Researcher: The site on this target, an EthD domain-containing protein from an Acidimicrobiaceae bacterium, has a phenylalanine on a strand, with aliphatic side chains and charged helical residues nearby. The binder is a 71-residue minibinder.

Target sequence: MLELVGFGSDSAATHEVATRLGGMAYANHPTERDERPYSAMIRVATDNVEAVRSVSDVGMYVCFSRVIKAPVTEPTAERSIATFGLVRNPAMTHRQCDDHWRDTHGPLALRMHLAMCDYSQLAVVDTIHGQVLDGIAMCAFSTRSDLSEKFFNDDDAKRAIIKDVNTFSDAAGSPPRVVLQQLI

Starting binder: SEDEYEKVKVASLEDLYNEIKKVLAGLKFKLYISEKDGKYIIEMENVDTGKKLTAEVEFGDDYAKVRYVVE

The two are predicted to dock like this:
């Protein structure tokens, strides 16, 4: 379904706004370094654009979410979410990038990231402000250690994922990974 | 193509439209609804930017199968 997605620098304010609007809020994982592109993320279905904007100083997007792998159990505080911004391969249109990401990369990711317990693709419909993105990937693991040590099944899985990512994305132009914890 | 659809718990086109409007009503999107080949087509366009999203919808008993396509 459609969502507003915001990235900002104030996790307490983000938590408060998400609570008030019935959305989700995320903060940087405690192990993240201080020089991250953002420190908070909100996801919410609301018509209150200005409330979301007030906590989205880094960027704000209209997205629709695809749940590629649903969580089996309730999230715990130990869940760690590798979050990636996607900028399309400049040789592709936005639609071509999204079609490949959904139809080719999605199934591949399910095979190559077996330790990943929750996977969502946030397809960007519109960049309200911030860096123009084509998508936002949210790859959750049960623990931070699982994320660090088991992101890929093995070296062959890593090579397969990187090869496919290079076909539809501009890896150099895409923002760096940020590891998040879900607040609500 | 069945694998490309998302199931949404709604009983009608009106209910699905209201779910979509939760977000788009705060933004400058126009929505156009049509029917083609037994499916509903919801076209969503931001009037300021021209960005487009299309939803192809088929109803079951208490759900809609929805396939989104971005521009």

Modeller: Every structure and outcome here is computed, and none is a laboratory measurement. Each mutant is compared with the parent sequence, meaning the best design so far.

Researcher: Is K22N predicted to hold the target more firmly than the parent sequence does?

Modeller: No, less firmly. Lys22, in the binder's first helix, makes a backbone-to-backbone hydrogen bond with target Asp47, and the mutant has no reliable placement. Asparagine could make the same bond, so its weaker helix preference or the lost positive charge may matter.

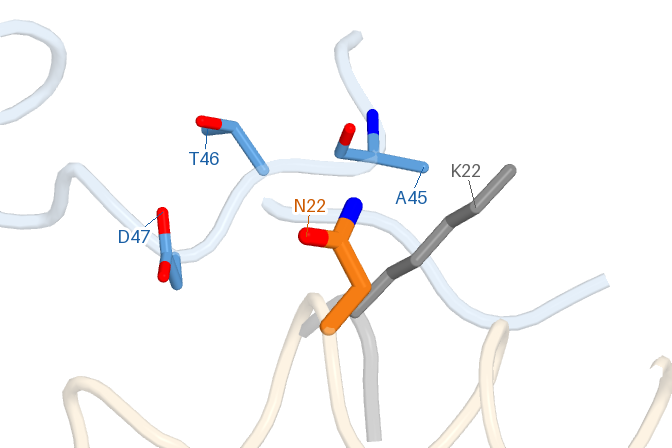
K22N beside target Ala45, Thr46 and Asp47, with the old side chain gray, the new one orange and the target's residues blue. Dashes in these pictures mark polar contacts in a single prediction; the text follows the consensus of the predictions, so the two can differ.

Researcher: Does V69E reduce the predicted affinity?

Modeller: No, it seems steady. On the binder's last strand, Val69 rests against target Arg95, and glutamate makes that contact a salt bridge. Binder Glu4 also pairs with target Arg102, and Tyr68 replaces Leu53 against target Leu2. Exposed charge pairs may barely repay the cost of shedding water. Val69 stays.

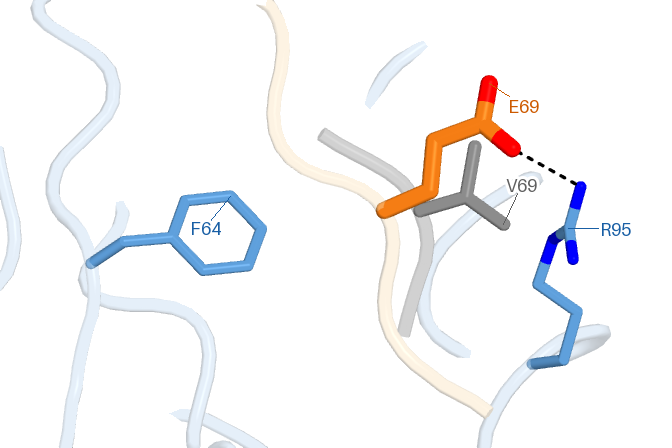
V69E with target Phe64 and Arg95.

Researcher: Before I order F59M, is it expected to hurt binding?

Modeller: No, it's essentially neutral in the prediction. Neither residue at this position on the fourth strand keeps in contact with the target. The binder loses the Lys22 bond to Asp47 and the Val23 contact with Glu3, at no evident cost. Phe59 stays.

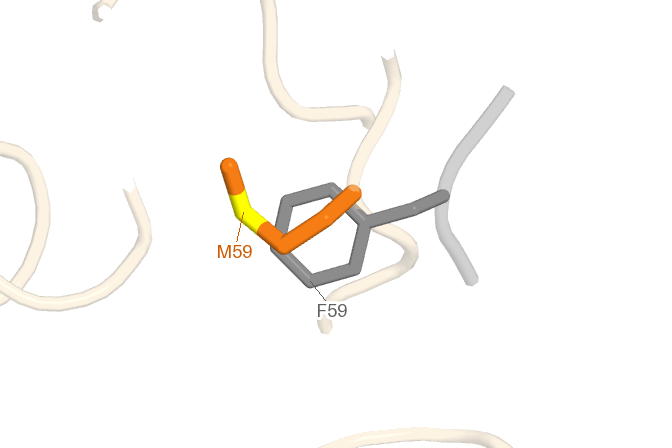
F59M, with no target residue close enough to draw.

Researcher: Should E4Q give a firmer modelled grip?

Modeller: No, about as firm. Glu4, in the binder's opening loop, sits near the similarly negative target Asp103. Glutamine replaces that repulsion with a hydrogen bond, but water may already screen the charges. The parent sequence is unchanged.

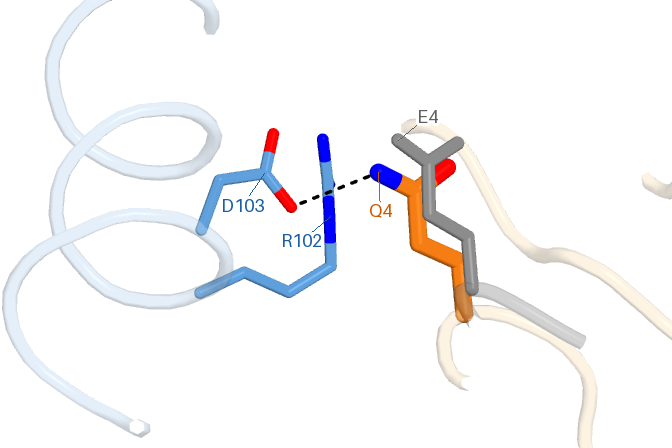
E4Q with target Arg102 and Asp103.

Researcher: Does R67F lower the computed affinity?

Modeller: No, it seems to increase. Arg67, on the binder's last strand, puts a positive charge beside target Arg102. Phenylalanine lies against that arginine instead. Removing the repulsion and supplying an aromatic face, which suits arginine's flat charged group, could both help. This mutant becomes the parent sequence.

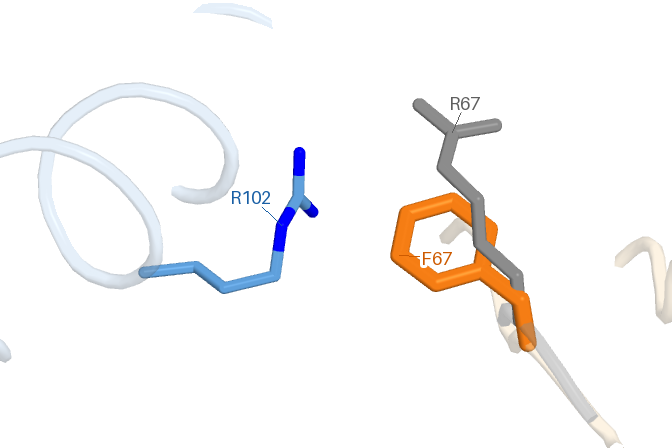
R67F with target Arg102.

Researcher: Would you expect L27F to hurt binding?

Modeller: Yes, predicted binding suffers badly. Leu27, in the loop after the binder's helix, nestles against target Val49 and Val62. With phenylalanine, the complex has no dependable arrangement. Both residues are hydrophobic, so I suspect the larger, rigid ring fits poorly.

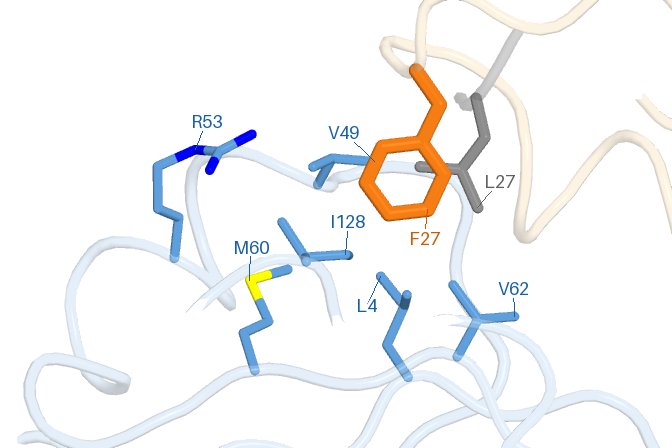
L27F with target Leu4, Val49, Val62 and Ile128 among the residues drawn.

Researcher: I'm curious whether E71V tightens the predicted binding.

Modeller: No, it comes out far weaker. Glu71, the binder's last residue, forms a salt bridge with target Arg95 in the parent sequence. Valine cannot supply that charge, which may be why the mutant's position on the target becomes uncertain.

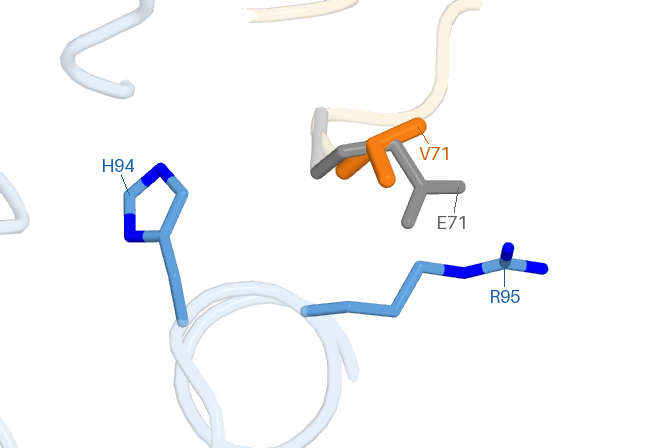
E71V overlaid on the parent's pose, with target His94 and Arg95.

Researcher: Does L24W cost any predicted affinity?

Modeller: Yes, it seems to fall sharply. Leu24, on the binder's helix, meets target Leu2, and the tryptophan mutant finds no convincing fit. The much bulkier indole probably crowds a space suited to leucine.

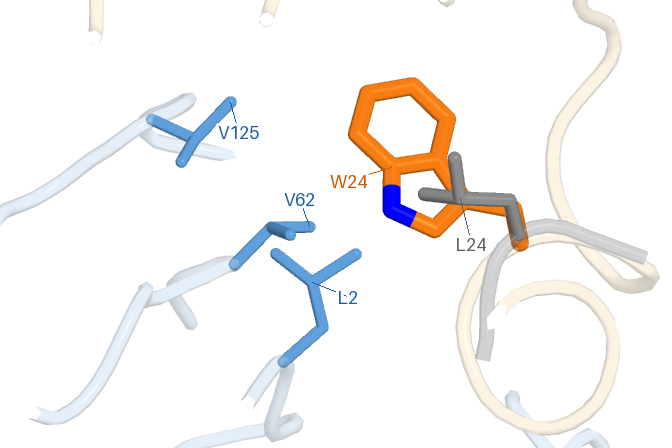
L24W with target Leu2, Val62 and Val125.

Researcher: Before Y68M/V70I goes on the order sheet, is it predicted to hurt binding?

Modeller: No, it's predicted to help greatly. Both positions lie on the binder's last strand. Methionine keeps the contact Tyr68 has with target Phe64. Val70 touches target His94 and Asp98, whereas isoleucine keeps His94 and trades Asp98 for Ala123 and Val125, more suitable company for a hydrocarbon side chain.

Elsewhere, binder Glu6 moves from target Met1 to Phe64, Arg66 and a hydrogen bond with the Val67 backbone, while binder Phe29 leaves Val125. Better hydrophobic fit is plausible, but the substitutions arrive together, so neither can take the credit alone. Both enter the parent sequence.

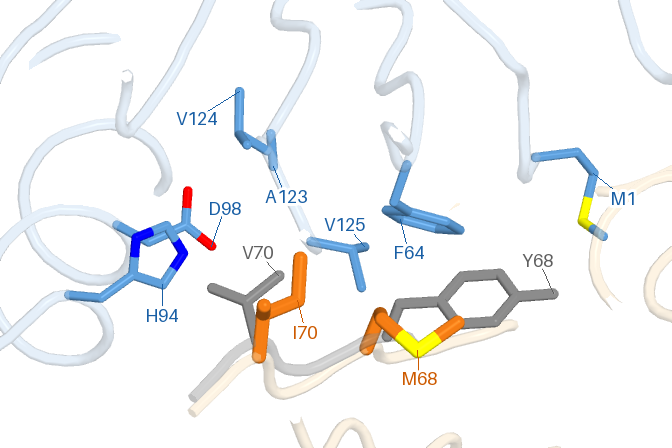
Y68M/V70I with target Phe64, His94, Asp98, Ala123 and Val125 among the residues drawn.

Researcher: Does G26K leave the target more firmly bound in the prediction?

Modeller: Yes, more firmly. This binder loop position only grazes target Asp47 and Val49, as glycine or as lysine, so direct contact doesn't explain the gain. Binder Lys22 now hydrogen-bonds to the target's Ala45 backbone and leans on Thr46, while Leu27 leaves Val62. Lysine may steady the end of the helix or complement Asp47 from a distance. It joins the parent sequence.

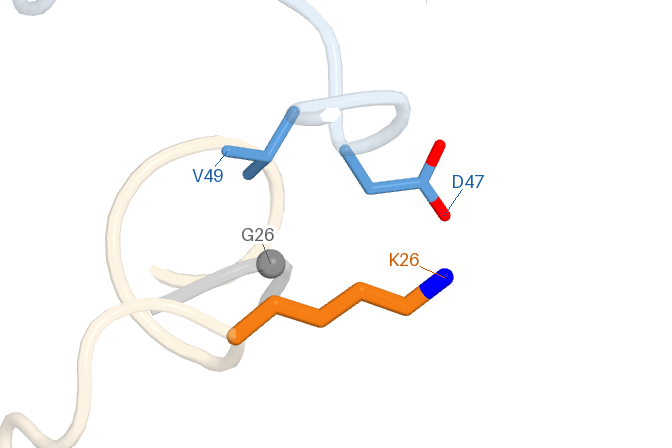
G26K with target Asp47 and Val49.

Researcher: On this parent sequence, does L27F reduce the modelled affinity?

Modeller: Yes, it seems to drop steeply. Binder Leu27 now rests on target Val49, and phenylalanine again leaves the docking unresolved. The same result in a different background strengthens the inference that this spot accommodates a ring poorly.

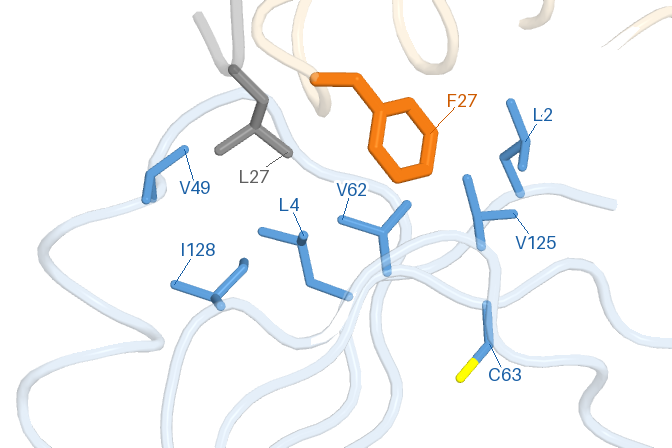
L27F overlaid on the parent's pose, with target Leu4, Val49 and Val62 among the residues drawn.

Researcher: If I order I70L, should I expect binding to suffer?

Modeller: Yes, severely, by the prediction. Leucine keeps the contacts binder Ile70 has with target His94 and Ala123, but exchanges Val125 for Asp98. Binder Lys51 also gives up its packing and backbone hydrogen bond at Val125 for a salt bridge with Asp126. The isomers are the same size, so branching probably matters. Isoleucine suits a strand and reaches Val125, which neither leucine nor the earlier valine does.

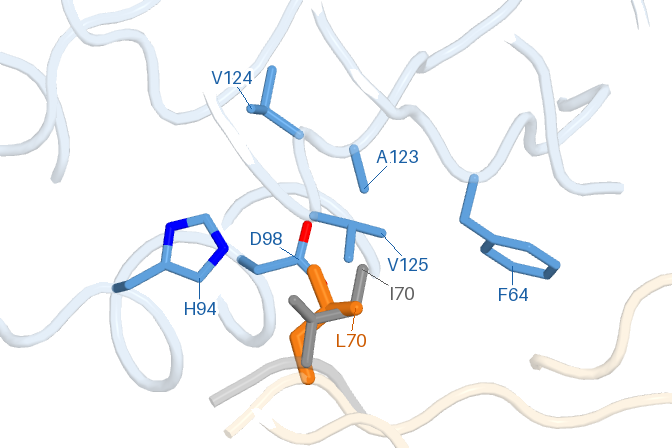
I70L with target His94, Asp98, Ala123 and Val125 among the residues drawn.

Researcher: Is the computed hold any firmer with E71T?

Modeller: No, much less firm. Threonine is polar, but short and uncharged, so it cannot reproduce the salt bridge from binder Glu71 to target Arg95. No trustworthy complex emerges. Taken with the valine result, this suggests the position needs glutamate's charge or reach.

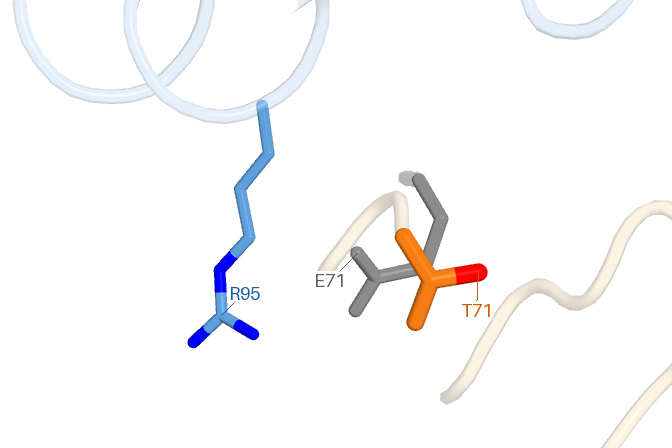
E71T overlaid on the parent's pose, with target Arg95.

Researcher: Does K51F weaken the predicted affinity?

Modeller: Yes, it seems to decrease greatly. Lys51, on the binder's fourth strand, lies along target Val125 and hydrogen-bonds to its backbone. The mutant has no well-defined placement. Phenylalanine offers hydrophobic surface but no side-chain hydrogen bond donor, and this spot probably wants both.

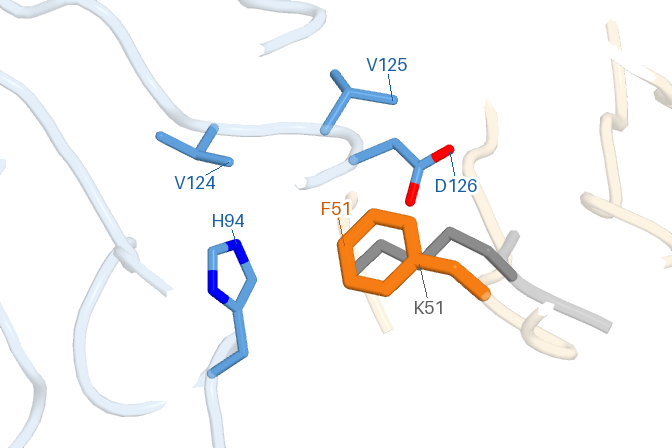
K51F with target His94, Val124, Val125 and Asp126.

Researcher: Is L27F/V69E expected to harm binding?

Modeller: Yes, predicted binding suffers heavily. The parent's Leu27 touches target Val49 and its Val69 touches Arg95, but the mutant cannot be placed with confidence. L27F does this by itself, while V69E is neutral in the starting design. The ring is therefore the likelier cause, and glutamate doesn't rescue it.

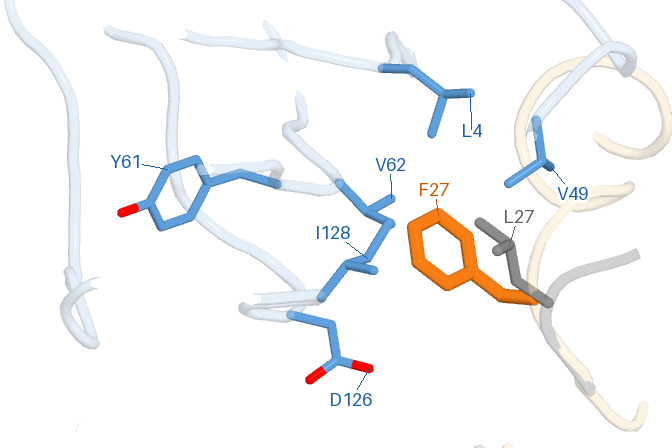
L27F overlaid on the parent's pose, with target Leu4, Val49 and Val62 among the residues drawn.

Researcher: Might L53Q strengthen the modelled hold?

Modeller: No, it's far looser. Leu53, on the binder's fourth strand, covers target Val125, and with glutamine the binding geometry is uncertain. An amide pressed against valine would lose water without gaining a hydrogen bond partner, which may account for it.

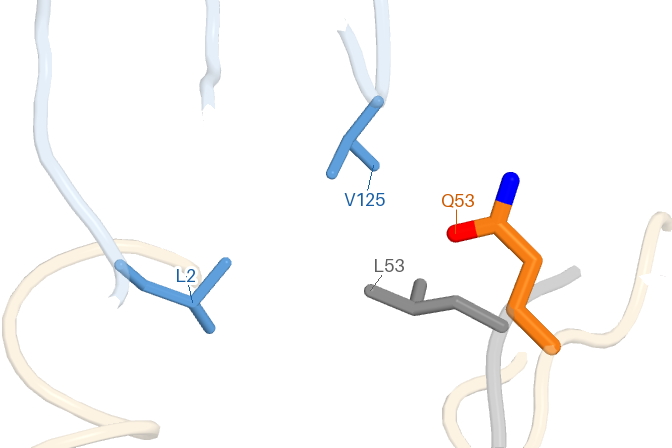
L53Q overlaid on the parent's pose, with target Leu2 and Val125.

Researcher: Does V23P bring the expected affinity down?

Modeller: Yes, it seems to fall a long way. Val23, in the binder's helix, fits against target Leu2, Glu3, Leu4 and Ala45. The mutant settles into no clear pose. Proline lacks the backbone hydrogen that a helix relies on, so it may distort the helix as well as that packing.

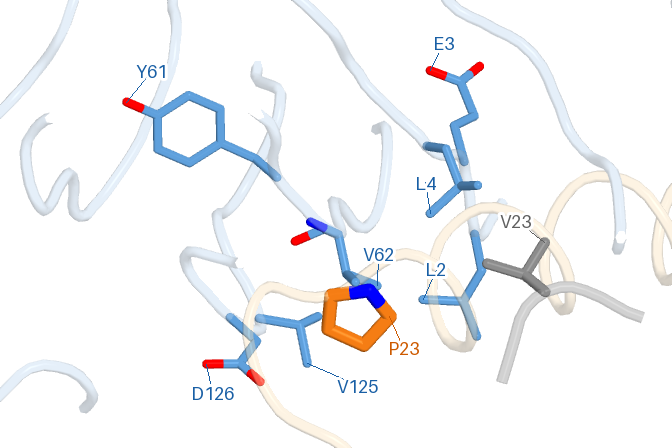
V23P overlaid on the parent's pose, with target Leu2, Glu3 and Leu4 among the residues drawn.

Researcher: Before I order V66Q, does the prediction say it hurts binding?

Modeller: Yes, predicted binding suffers greatly. Val66, on the binder's last strand, sits against target Phe64, and the glutamine mutant yields no credible docking. Valine favors strands and gives the ring a compact nonpolar partner, and glutamine probably does both jobs less well.

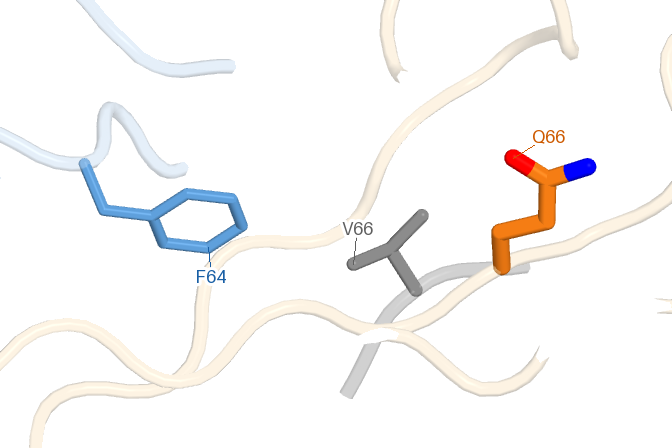
V66Q overlaid on the parent's pose, with target Phe64.

Researcher: Which design comes out best overall?

Modeller: The one carrying G26K/R67F/Y68M/V70I. It is predicted to bind far better than the starting design, with a confidently modelled interface.

Final binder: SEDEYEKVKVASLEDLYNEIKKVLAKLKFKLYISEKDGKYIIEMENVDTGKKLTAEVEFGDDYAKVFMVIE

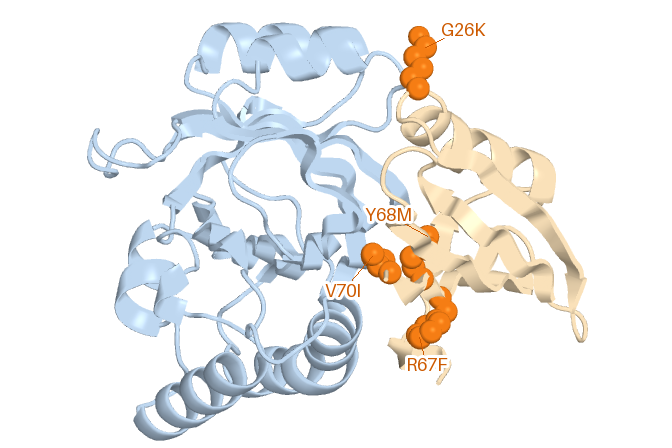
The whole final complex, with the target pale blue, the binder pale orange and the side chains that differ from the start as orange spheres.

Researcher: So what does this target want from a binder?

Modeller: The predictions favor closely fitted nonpolar side chains over its strands. On the binder's helix and following loop, Val23 and Leu24 meet target Leu2, and Leu27 meets Val49. On the binder's strands, Leu53 covers Val125, Val66 and Met68 contact Phe64, and isoleucine at position 70 reaches His94, Ala123 and Val125.

Around that patch, they favor an aromatic residue at binder position 67 against Arg102, glutamate at 71 for Arg95, and lysine at 51 for the Val125 backbone. Lysines at 22 and 26 suit the target loop around Asp47. Added polar contacts at 4 or 69 bring no clear gain.

The predictions argue against large rings at 24, 27 or 51, glutamine at 53 or 66, proline at 23, asparagine at 22, leucine at 70, and short uncharged residues at 71.